# Shaping an antibody against Clostridium ribosomal protein L13

How does an antibody hold a surface where charged and greasy side chains sit side by side? This site on ribosomal protein L13 from Clostridium has a helix studded with glutamates and aromatic rings, next to strands bearing lysine and arginine. Covering hydrophobic surface generally helps binding, but covering a charge strips away its water, and something has to repay that cost.

The target sequence: MSNDVNIILEKIKMSPKVRSGNDLIVVLSSNAVKLSTERFNEAVEYIWECKLVKILKVERRGIYIAKIYVDVTT

The starting antibody Fv: VH: QVQLVQSGAEVKKPGASVKVSCKASGYSITDYKTHWVRQAPGQGLEWMGWIFAYYGETNYAQKVQGRVTMTADTSTSTAYMDLRSLRSDDTAVYYCARISILTISDVWGQGTTVTVSS VL: DIVMTQTPLSLSVTPGQPASISCKSSQSLNGYDLGNQLYWYLQKPGQPPQLLIYEASNRFSGVPDRFSGSGSGTDFTLKISRVEAEDVGIYYCMQGAQPPKTFGQGTKVEIK

The two are predicted to dock like this:
């Protein structure tokens, strides 16, 4: 598990949670963590591939991920 | 521009090893996974694994687990794939690639032909 | 591992005519709101593969609009509305829904 992945996962845990229907959602901006754009994007892809959290969608700016929407409903 | 340039063709005997290089230009190899994909003559594409050079993390396909080592030299922006205990069915063109599913990025090296023959 | 099955394995097309290639996966490629994790590649003779379609239906940068992808779940189709000489090569589908990434066996497209 890379350090970048842990940074993102910890930020998700500490982030405000918003209820959307039956889901409890965290919205995480790439600017919310101290990672370069490239490192944020690679870490998010790793999280997605390994299913470490449930990513519902991403918002992109060009080819870069700007935001992720994470389902934290347990 | 972003490109991946691979080392030249190799001819090897069974039981030997081969080390293929993949030099990245136009971006930092440290910040992206580098995938390795091979293609046997007349066959389809077979994913072999990836390296994420920032942490030196690797993930290998089960078929080559135990025989492959993927490394990177960040000072030269070069990834390496070392395949040991070569067999005739390892004869293939070996590609390195930057394949990013969520960021929609796709860059492939030109391929390296490795021939394993008695 | 997710098995990707392409049909046909070979296709001979008169220039200017349409072509259609099917790809079926052994499991759903649904990525929730990220769309279906299905990718189409073209490998022209003597070249590495190049990406044509991502997330089942989106054309990659610089890909002509005669290429289109469709499908969802386990059934996907690549269409070429008018085949040109430069479209000759082997077409592969690839899934990115779960590791390991896996490819279809390929469809060779030729001009007759």
């Amino acid at each position: 598990m890379s350090n970048d992945v842990n940074i993102i996962l910890e930020k998700i845990k500490m982030s405000p949670k918003v209820r959307s229907g039956n889901d409890l959602i965290v919205v995480l901006s790439s600017n919310a963590v101290k990672l370069s754009t490239e490192r944020f994007n690679e870490a998010v892809e790793y999280i997605w591939e390994c299913k470490l959290v449930k990513i519902l969608k991403v918002e992109r700016r060009g080819i870069y991920i700007a935001k992720i929407y994470v389902d934290v409903t347990t | 521009q972003v490109q991946l340039v691979q080392s030249g063709a190799e001819v090897k005997k069974p039981g030997a090893s081969v080390k293929v290089s993949c030099k990245a230009s136009g971006y930092s190899i440290t910040d992206y996974k580098t995938h390795w994909v091979r293609q046997a003559p007349g066959q389809g594409l077979e994913w072999m694994g990836w390296i994420f050079a920032y942490y030196g993390e690797t993930n290998y396909a089960q078929k080559v687990q135990g025989r492959v080592t993927m490394t990177a030299d960040t000072s030269t922006s070069t990834a390496y794939m070392d395949l040991r205990s070569l067999r005739s069915d390892d004869t293939a063109v070996y590609y390195c690639a930057r394949i990013s599913i969520l960021t929609i990025s796709d860059v492939w090296g030109q391929g390296t032909t490795v021939t394993v023959s008695s | 591992d997710i098995v990707m099955t392409q049909t046909p394995l070979s296709l001979s097309v008169t220039p200017g005519q349409p072509a259609s290639i099917s790809c079926k996966s052994s499991q759903s490629l649904n990525g929730y709101d990220l769309g279906n994790q299905l990718y189409w590649y073209l490998q022209k003779p003597g070249q590495p593969p190049q990406l044509l379609i991502y997330e089942a239906s989106n054309r990659f940068s610089g890909v002509p609009d005669r290429f289109s992808g469709s499908g969802s779940g386990t059934d996907f189709t690549l269409k070429i509305s008018r085949v040109e000489a430069e479209d000759v090569g082997i077409y592969y589908c690839m899934q990115g829904a779960q590791p390991p990434k896996t490819f279809g066996q390929g469809t060779k497209v030729e001009i007759k």

All structures and outcomes here come from computational predictions of the interface, not from measurements. Antibody residues are labelled VH or VL and numbered sequentially along each chain, rather than by an antibody numbering scheme. Each design is built on and compared with the best so far, called the template.

1. Glycine in place of VH Ser100, in CDR-H3, is predicted to strengthen binding. Serine hydrogen-bonds to target Glu45, whereas glycine hardly reaches it. Contacts shift elsewhere too: VH Phe52, Tyr55 and Glu57 settle against target Tyr46 as VH Trp50 leaves it. Removing the side chain may give the loop room or flexibility worth more than the hydrogen bond. This design becomes the template.

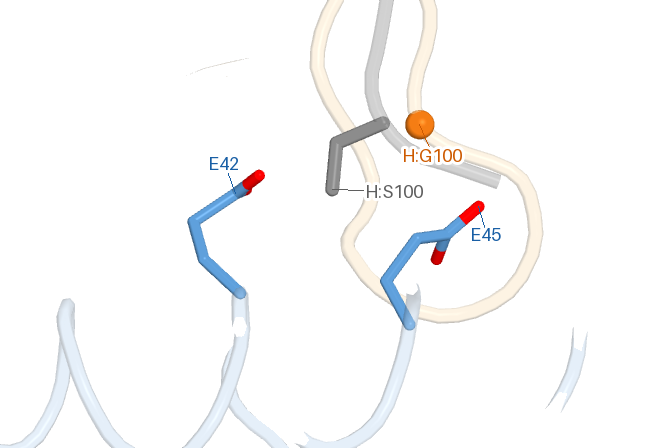
Glycine in place of VH Ser100 near target Glu42 and Glu45, with the old residue in gray, the new in orange and the target's in blue. The close-ups each come from a single predicted structure, whose polar contacts are dashed; a bond that most other predictions lack is treated as absent in the text.

2. Proline in place of VH Tyr32 and isoleucine in place of VH Lys33, both in CDR-H1, yield a binder expected to grip far more firmly. Proline rests against target Glu42, as tyrosine does. Isoleucine trades lysine's salt bridge with target Glu49 for packing against the same residue, and VH Trp50 gains contact with target Cys50. A partly buried lysine may cost more than its salt bridge repays, though this design cannot separate the mutations. Both are carried forward.

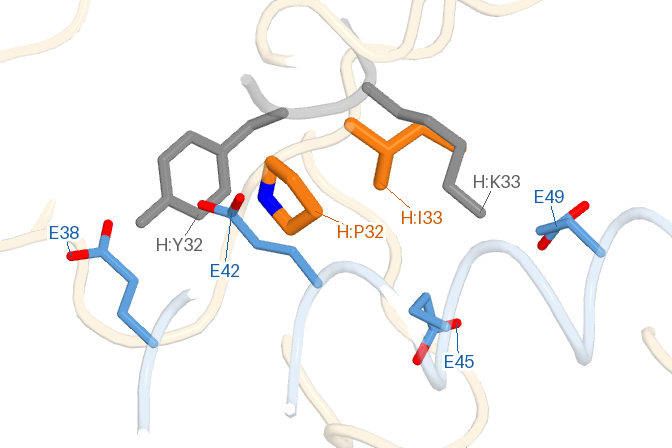
Proline in place of VH Tyr32 and isoleucine in place of VH Lys33, with target Glu38, Glu42, Glu45 and Glu49.

3. With glutamate in place of VH Pro32, tyrosine in place of VH Gly100 and leucine in place of VL Asp33, predicted affinity falls sharply. The glutamate brings negative charge close to target Glu38 and Glu42, where repulsion is likely. The tyrosine hydrogen-bonds to target Glu42 and presses on Glu45, but its bulk may disturb the loop. The leucine, in CDR-L1, preserves aspartate's backbone hydrogen bond to target Leu56 and its packing against Lys57. The VH mutations are the likelier culprits, and the template stays.

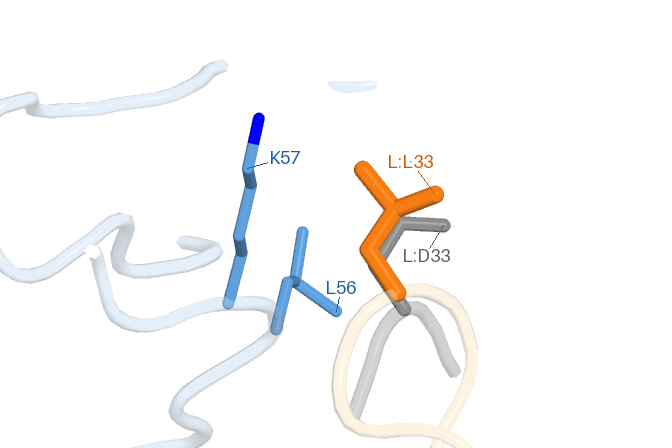
Leucine in place of VL Asp33, beside target Leu56 and Lys57.

4. The design with lysine in place of VH Ser28, valine in place of VH Ile99 and tyrosine in place of VH Gly100 looks like a large step backward in the model. VH position 28 has no stable target contact either way, and valine loses only a glancing touch on target Glu45. Tyrosine again engages target Glu42 and Glu45, and again VL Gly96 loses its backbone hydrogen bond to target Trp48. That repetition casts suspicion on the tyrosine despite its added contacts, although it is not tested alone. None of these mutations is kept.

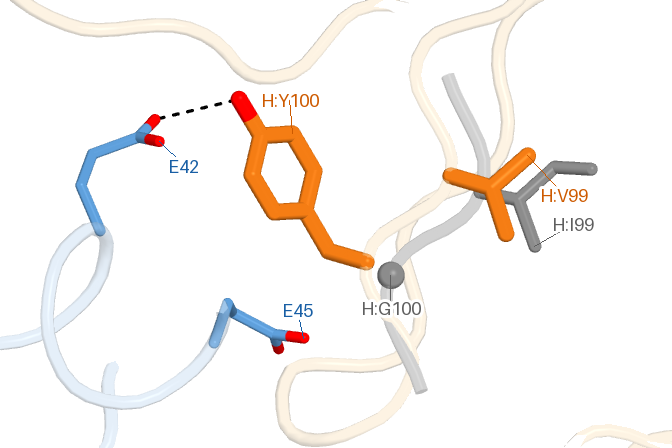
Valine in place of VH Ile99 and tyrosine in place of VH Gly100, with target Glu42 and Glu45.

5. For serine in place of VH Thr103, in CDR-H3, computed affinity is diminished. Both residues hydrogen-bond to target Glu45 through backbone and side chain. Serine, lacking threonine's methyl group, loses the packing against target Asn41 and lies against Ile65 instead, which may be a poorer fit. The template keeps threonine.

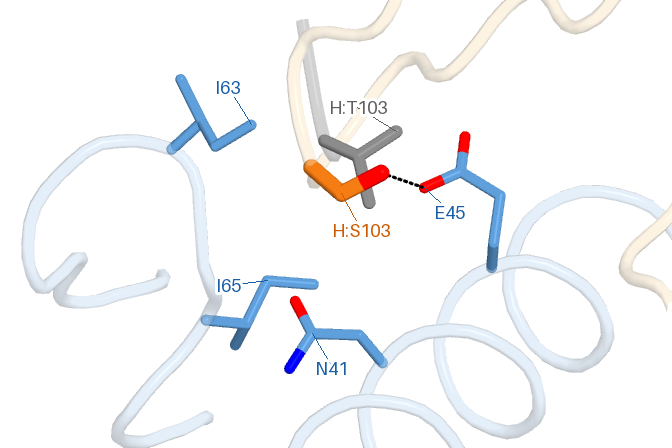
Serine in place of VH Thr103, among target Asn41, Glu45, Ile63 and Ile65.

6. Serine in place of VH Ile101 is predicted to weaken binding. This CDR-H3 isoleucine leans on target Trp48 while its backbone hydrogen-bonds to Glu45. Serine keeps neither interaction and only grazes the glutamate. The hydrophobic side chain probably helps hold the backbone in position, so the template retains it.

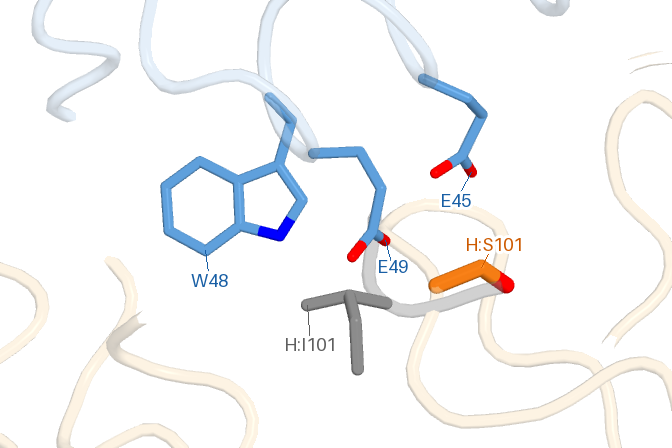
Serine in place of VH Ile101, with target Glu45, Trp48 and Glu49.

7. Leucine in place of VL Gln37, in CDR-L1, gives a binder modelled to hold the target more firmly. Both side chains lie against target Trp48, but a hydrocarbon plausibly suits the indole ring better than a polar amide that must shed water. Elsewhere, VH Phe52 gains contact with target Glu42, and VH Leu102 loses contact with target Val58. The leucine joins the template.

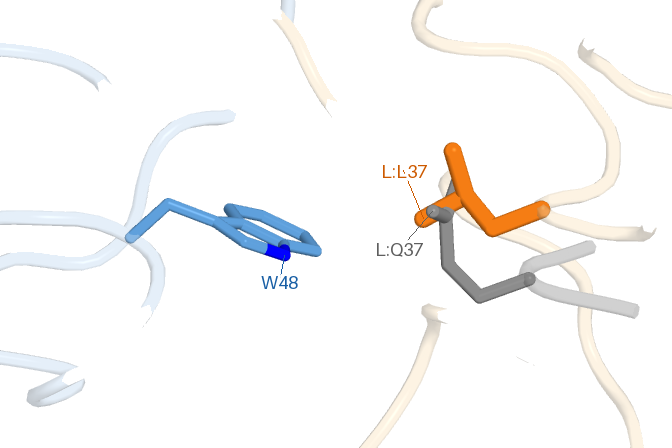
Leucine in place of VL Gln37, beside target Trp48.

8. With tyrosine back in place of VH Pro32, predicted affinity is maintained. Proline only brushes target Glu42 in this template, while tyrosine packs against it, and VH Asp31 gains a salt bridge to target Arg39. These additions bring no clear benefit, which suggests that the gain in design 2 owes more to replacing VH Lys33. The template is unchanged.

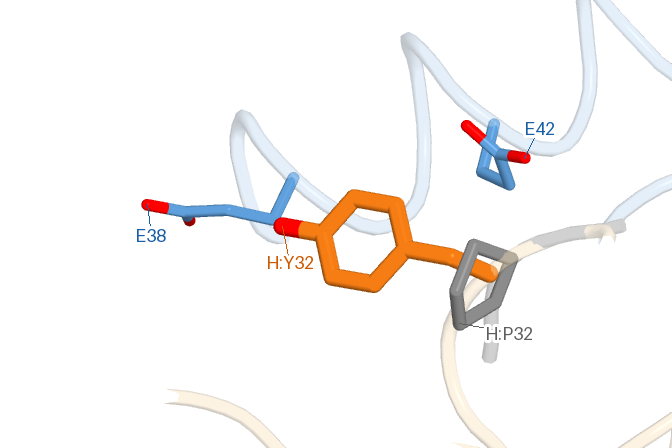
Tyrosine in place of VH Pro32, near target Glu38 and Glu42.

9. Serine in place of VH Ile33, together with leucine in place of VL Ala97, looks like a wash in the prediction. Serine exchanges packing on target Glu49 for hydrogen bonds to Glu42. In CDR-L3, leucine keeps alanine's backbone hydrogen bond to target Lys51. Unless the mutations offset each other, VH position 33 accepts quite different uncharged residues, and losing the lysine may matter more than gaining isoleucine. Neither mutation is adopted.

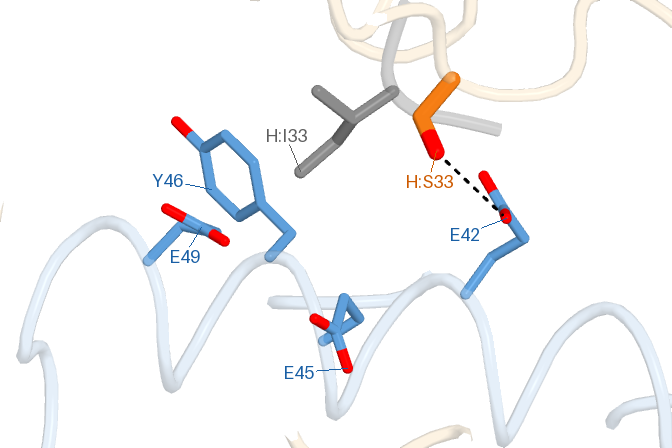
Serine in place of VH Ile33, with target Glu42, Glu45, Tyr46 and Glu49.

10. For tyrosine in place of VL Gly31, in CDR-L1, computed affinity stays about level. Glycine makes only faint contact with target Leu56, whereas the new ring reaches Trp48. Meanwhile VH Phe52 loses its packing against target Glu42, and VL Ala97 its backbone hydrogen bond to target Lys51. Gains and losses may cancel, and the template stands.

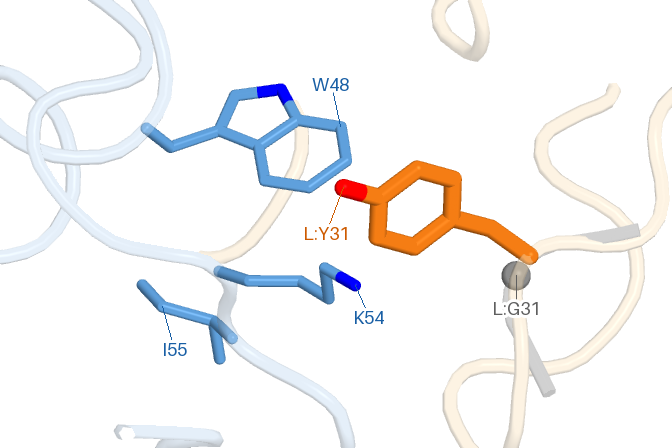
Tyrosine in place of VL Gly31, with target Trp48, Lys54 and Ile55.

11. Tyrosine in place of VH Pro32 plus serine in place of VH Thr103 is expected to leave binding about the same. Tyrosine again makes fuller contact with target Glu42. Serine gives up the side-chain hydrogen bond to target Glu45 but keeps the backbone one, along with packing against Asn41 and Glu45. Holding on to target Asn41 could explain why serine is tolerated better here than in design 5. The template does not change.

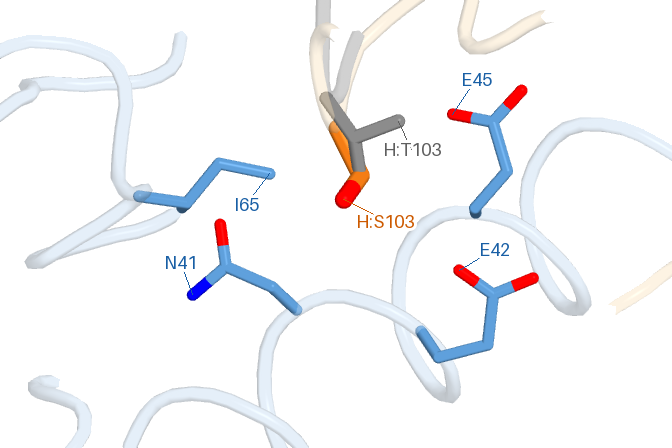
Serine in place of VH Thr103, with target Asn41, Glu42, Glu45 and Ile65.

12. Tyrosine in place of VH Pro32, serine in place of VH Thr103 and tyrosine in place of VL Gly31 together yield a firmer predicted grip. The local changes are familiar: VH Tyr32 meets target Glu42, VH Ser103 keeps the backbone bond to target Glu45, and VL Tyr31 reaches target Trp48. Framework residue VL Tyr54 also gains contact with target Ile63, while hydrogen bonds to target Tyr46, Trp48 and Lys51 disappear. None of these mutations helps alone, so they may cooperate, but the contacts do not clearly show how. All three enter the template.

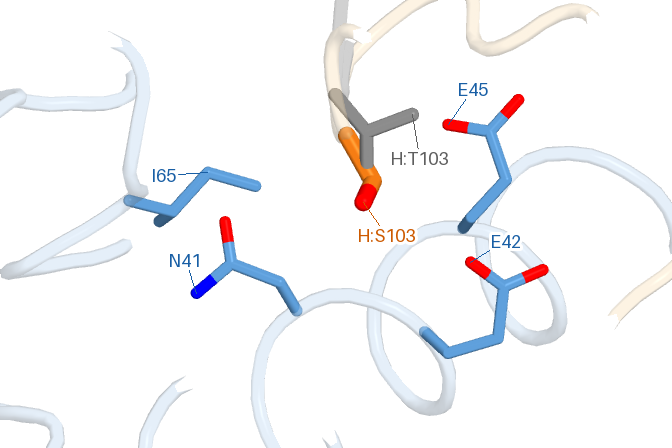
Serine in place of VH Thr103, shown alongside target Asn41, Glu42, Glu45 and Ile65.

13. With tyrosine in place of VL Lys101, in CDR-L3, modelled affinity holds steady. Lysine's salt bridge to target Glu49 gives way to a hydrogen bond and packing with the same residue. That glutamate appears to accept a neutral polar partner about as readily as a charged one. The template keeps lysine.

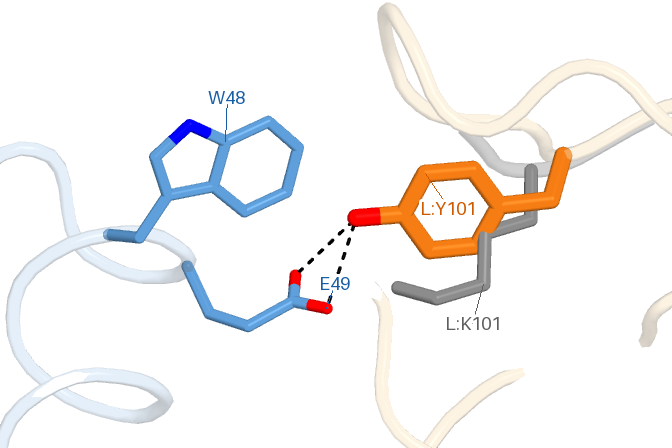
Tyrosine in place of VL Lys101, beside target Trp48 and Glu49.

14. Glutamate in place of VH Phe52, in CDR-H2, looks like an even trade in the model. Phenylalanine lies against target Glu42 and Tyr46, and glutamate keeps only the Tyr46 contact. An added acid near this helix might seem costly, and the contacts do not explain why it is tolerated. Phenylalanine stays.

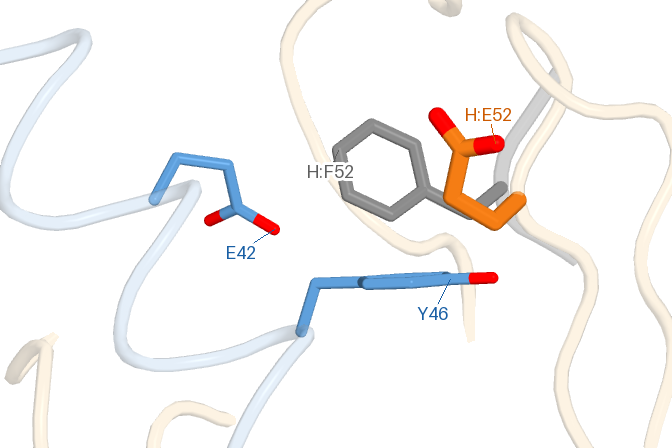
Glutamate in place of VH Phe52, with target Glu42 and Tyr46.

15. For lysine in place of VH Glu57, proline in place of VH Gly100 and glutamate in place of VL Asp33, predicted affinity drops. Their contacts hardly change: the CDR-H2 lysine still meets target Tyr46, proline only skims target Glu45, and glutamate maintains the links to target Leu56 and Lys57. VL Tyr54 does lose contact with target Ile63. Proline may restrict a backbone shape that glycine allows, but the charge reversal at VH position 57 could also contribute. The template is retained.

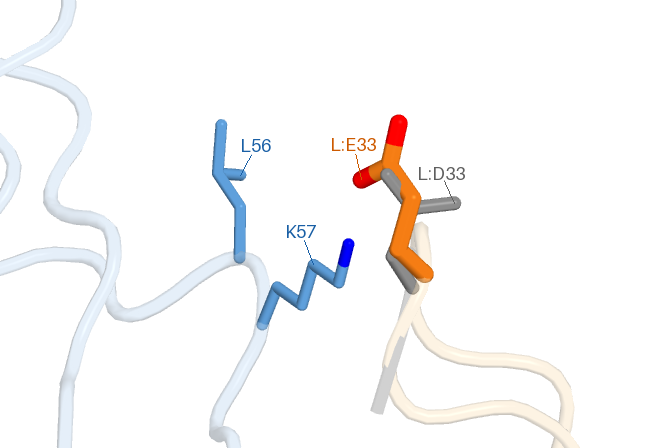
Glutamate in place of VL Asp33, near target Leu56 and Lys57.

16. Glutamate in place of VL Asp33, on its own, is predicted to leave binding essentially unchanged. The backbone hydrogen bond to target Leu56 and the packing against Lys57 both persist, as they do with leucine in design 3. This fits an interaction carried mainly by the backbone, and points to the VH mutations as the likely source of the loss in design 15. Aspartate stays.

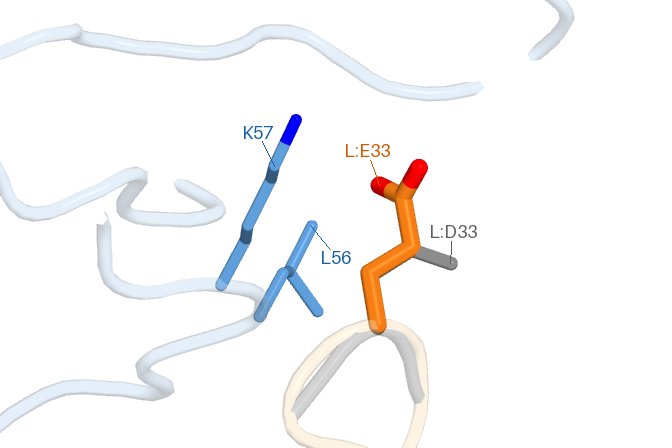
Glutamate in place of VL Asp33, shown with target Leu56 and Lys57.

The best overall is design 12, which is predicted to bind far better than the starting antibody. It differs from the start by VH Ile33, Gly100 and Ser103, and by VL Tyr31 and Leu37.

Its sequence: VH: QVQLVQSGAEVKKPGASVKVSCKASGYSITDYITHWVRQAPGQGLEWMGWIFAYYGETNYAQKVQGRVTMTADTSTSTAYMDLRSLRSDDTAVYYCARIGILSISDVWGQGTTVTVSS VL: DIVMTQTPLSLSVTPGQPASISCKSSQSLNYYDLGNLLYWYLQKPGQPPQLLIYEASNRFSGVPDRFSGSGSGTDFTLKISRVEAEDVGIYYCMQGAQPPKTFGQGTKVEIK

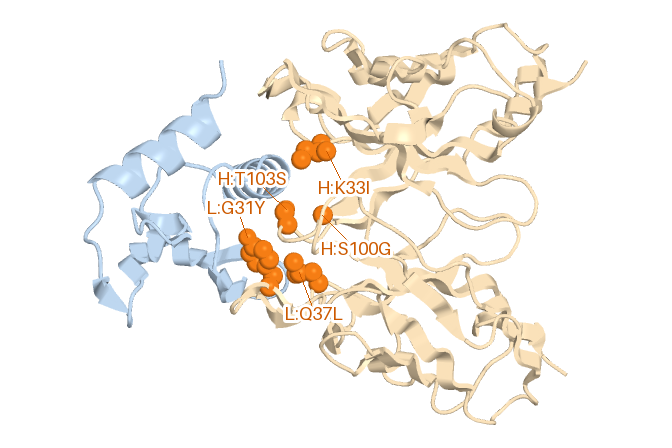
The whole final complex, with the target in pale blue, the binder in pale orange and side chains that differ from the start as orange spheres.

So what does this target want? The predictions favor hydrophobic cover for target Trp48, supplied by VH Ile101 and Leu102 and by VL Tyr31, Leu34 and Leu37. The clearest evidence is at VH position 101 and VL position 37, where branched hydrocarbon side chains outperform the polar alternatives tried. Further along the helix, VH Phe52, Tyr55 and Glu57 surround target Tyr46.

Against the acidic helix, the predictions favor well-placed hydrogen bonds and packing, with little need for positive charge. The backbone of VH residues 101 to 103 holds target Glu45, and glycine is the preferred residue just before it at VH position 100. VH position 33 appears to suit an uncharged side chain, and VL position 101 can meet target Glu49 with either lysine or tyrosine. On the strand side, VL Asp33 and Leu34 pair their backbones with target Leu56, leaving some freedom of side chain at VL position 33, while VL Glu55 forms a salt bridge with target Arg60.

The predictions argue against a small polar residue at VH position 101. Less certainly, because these mutations come only in combinations, they also argue against a bulky or rigid residue at VH position 100, an acid at VH position 32 and lysine at VH position 33. Serine at VH position 103 is favored only alongside both VH Tyr32 and VL Tyr31, so those three are best treated as a set.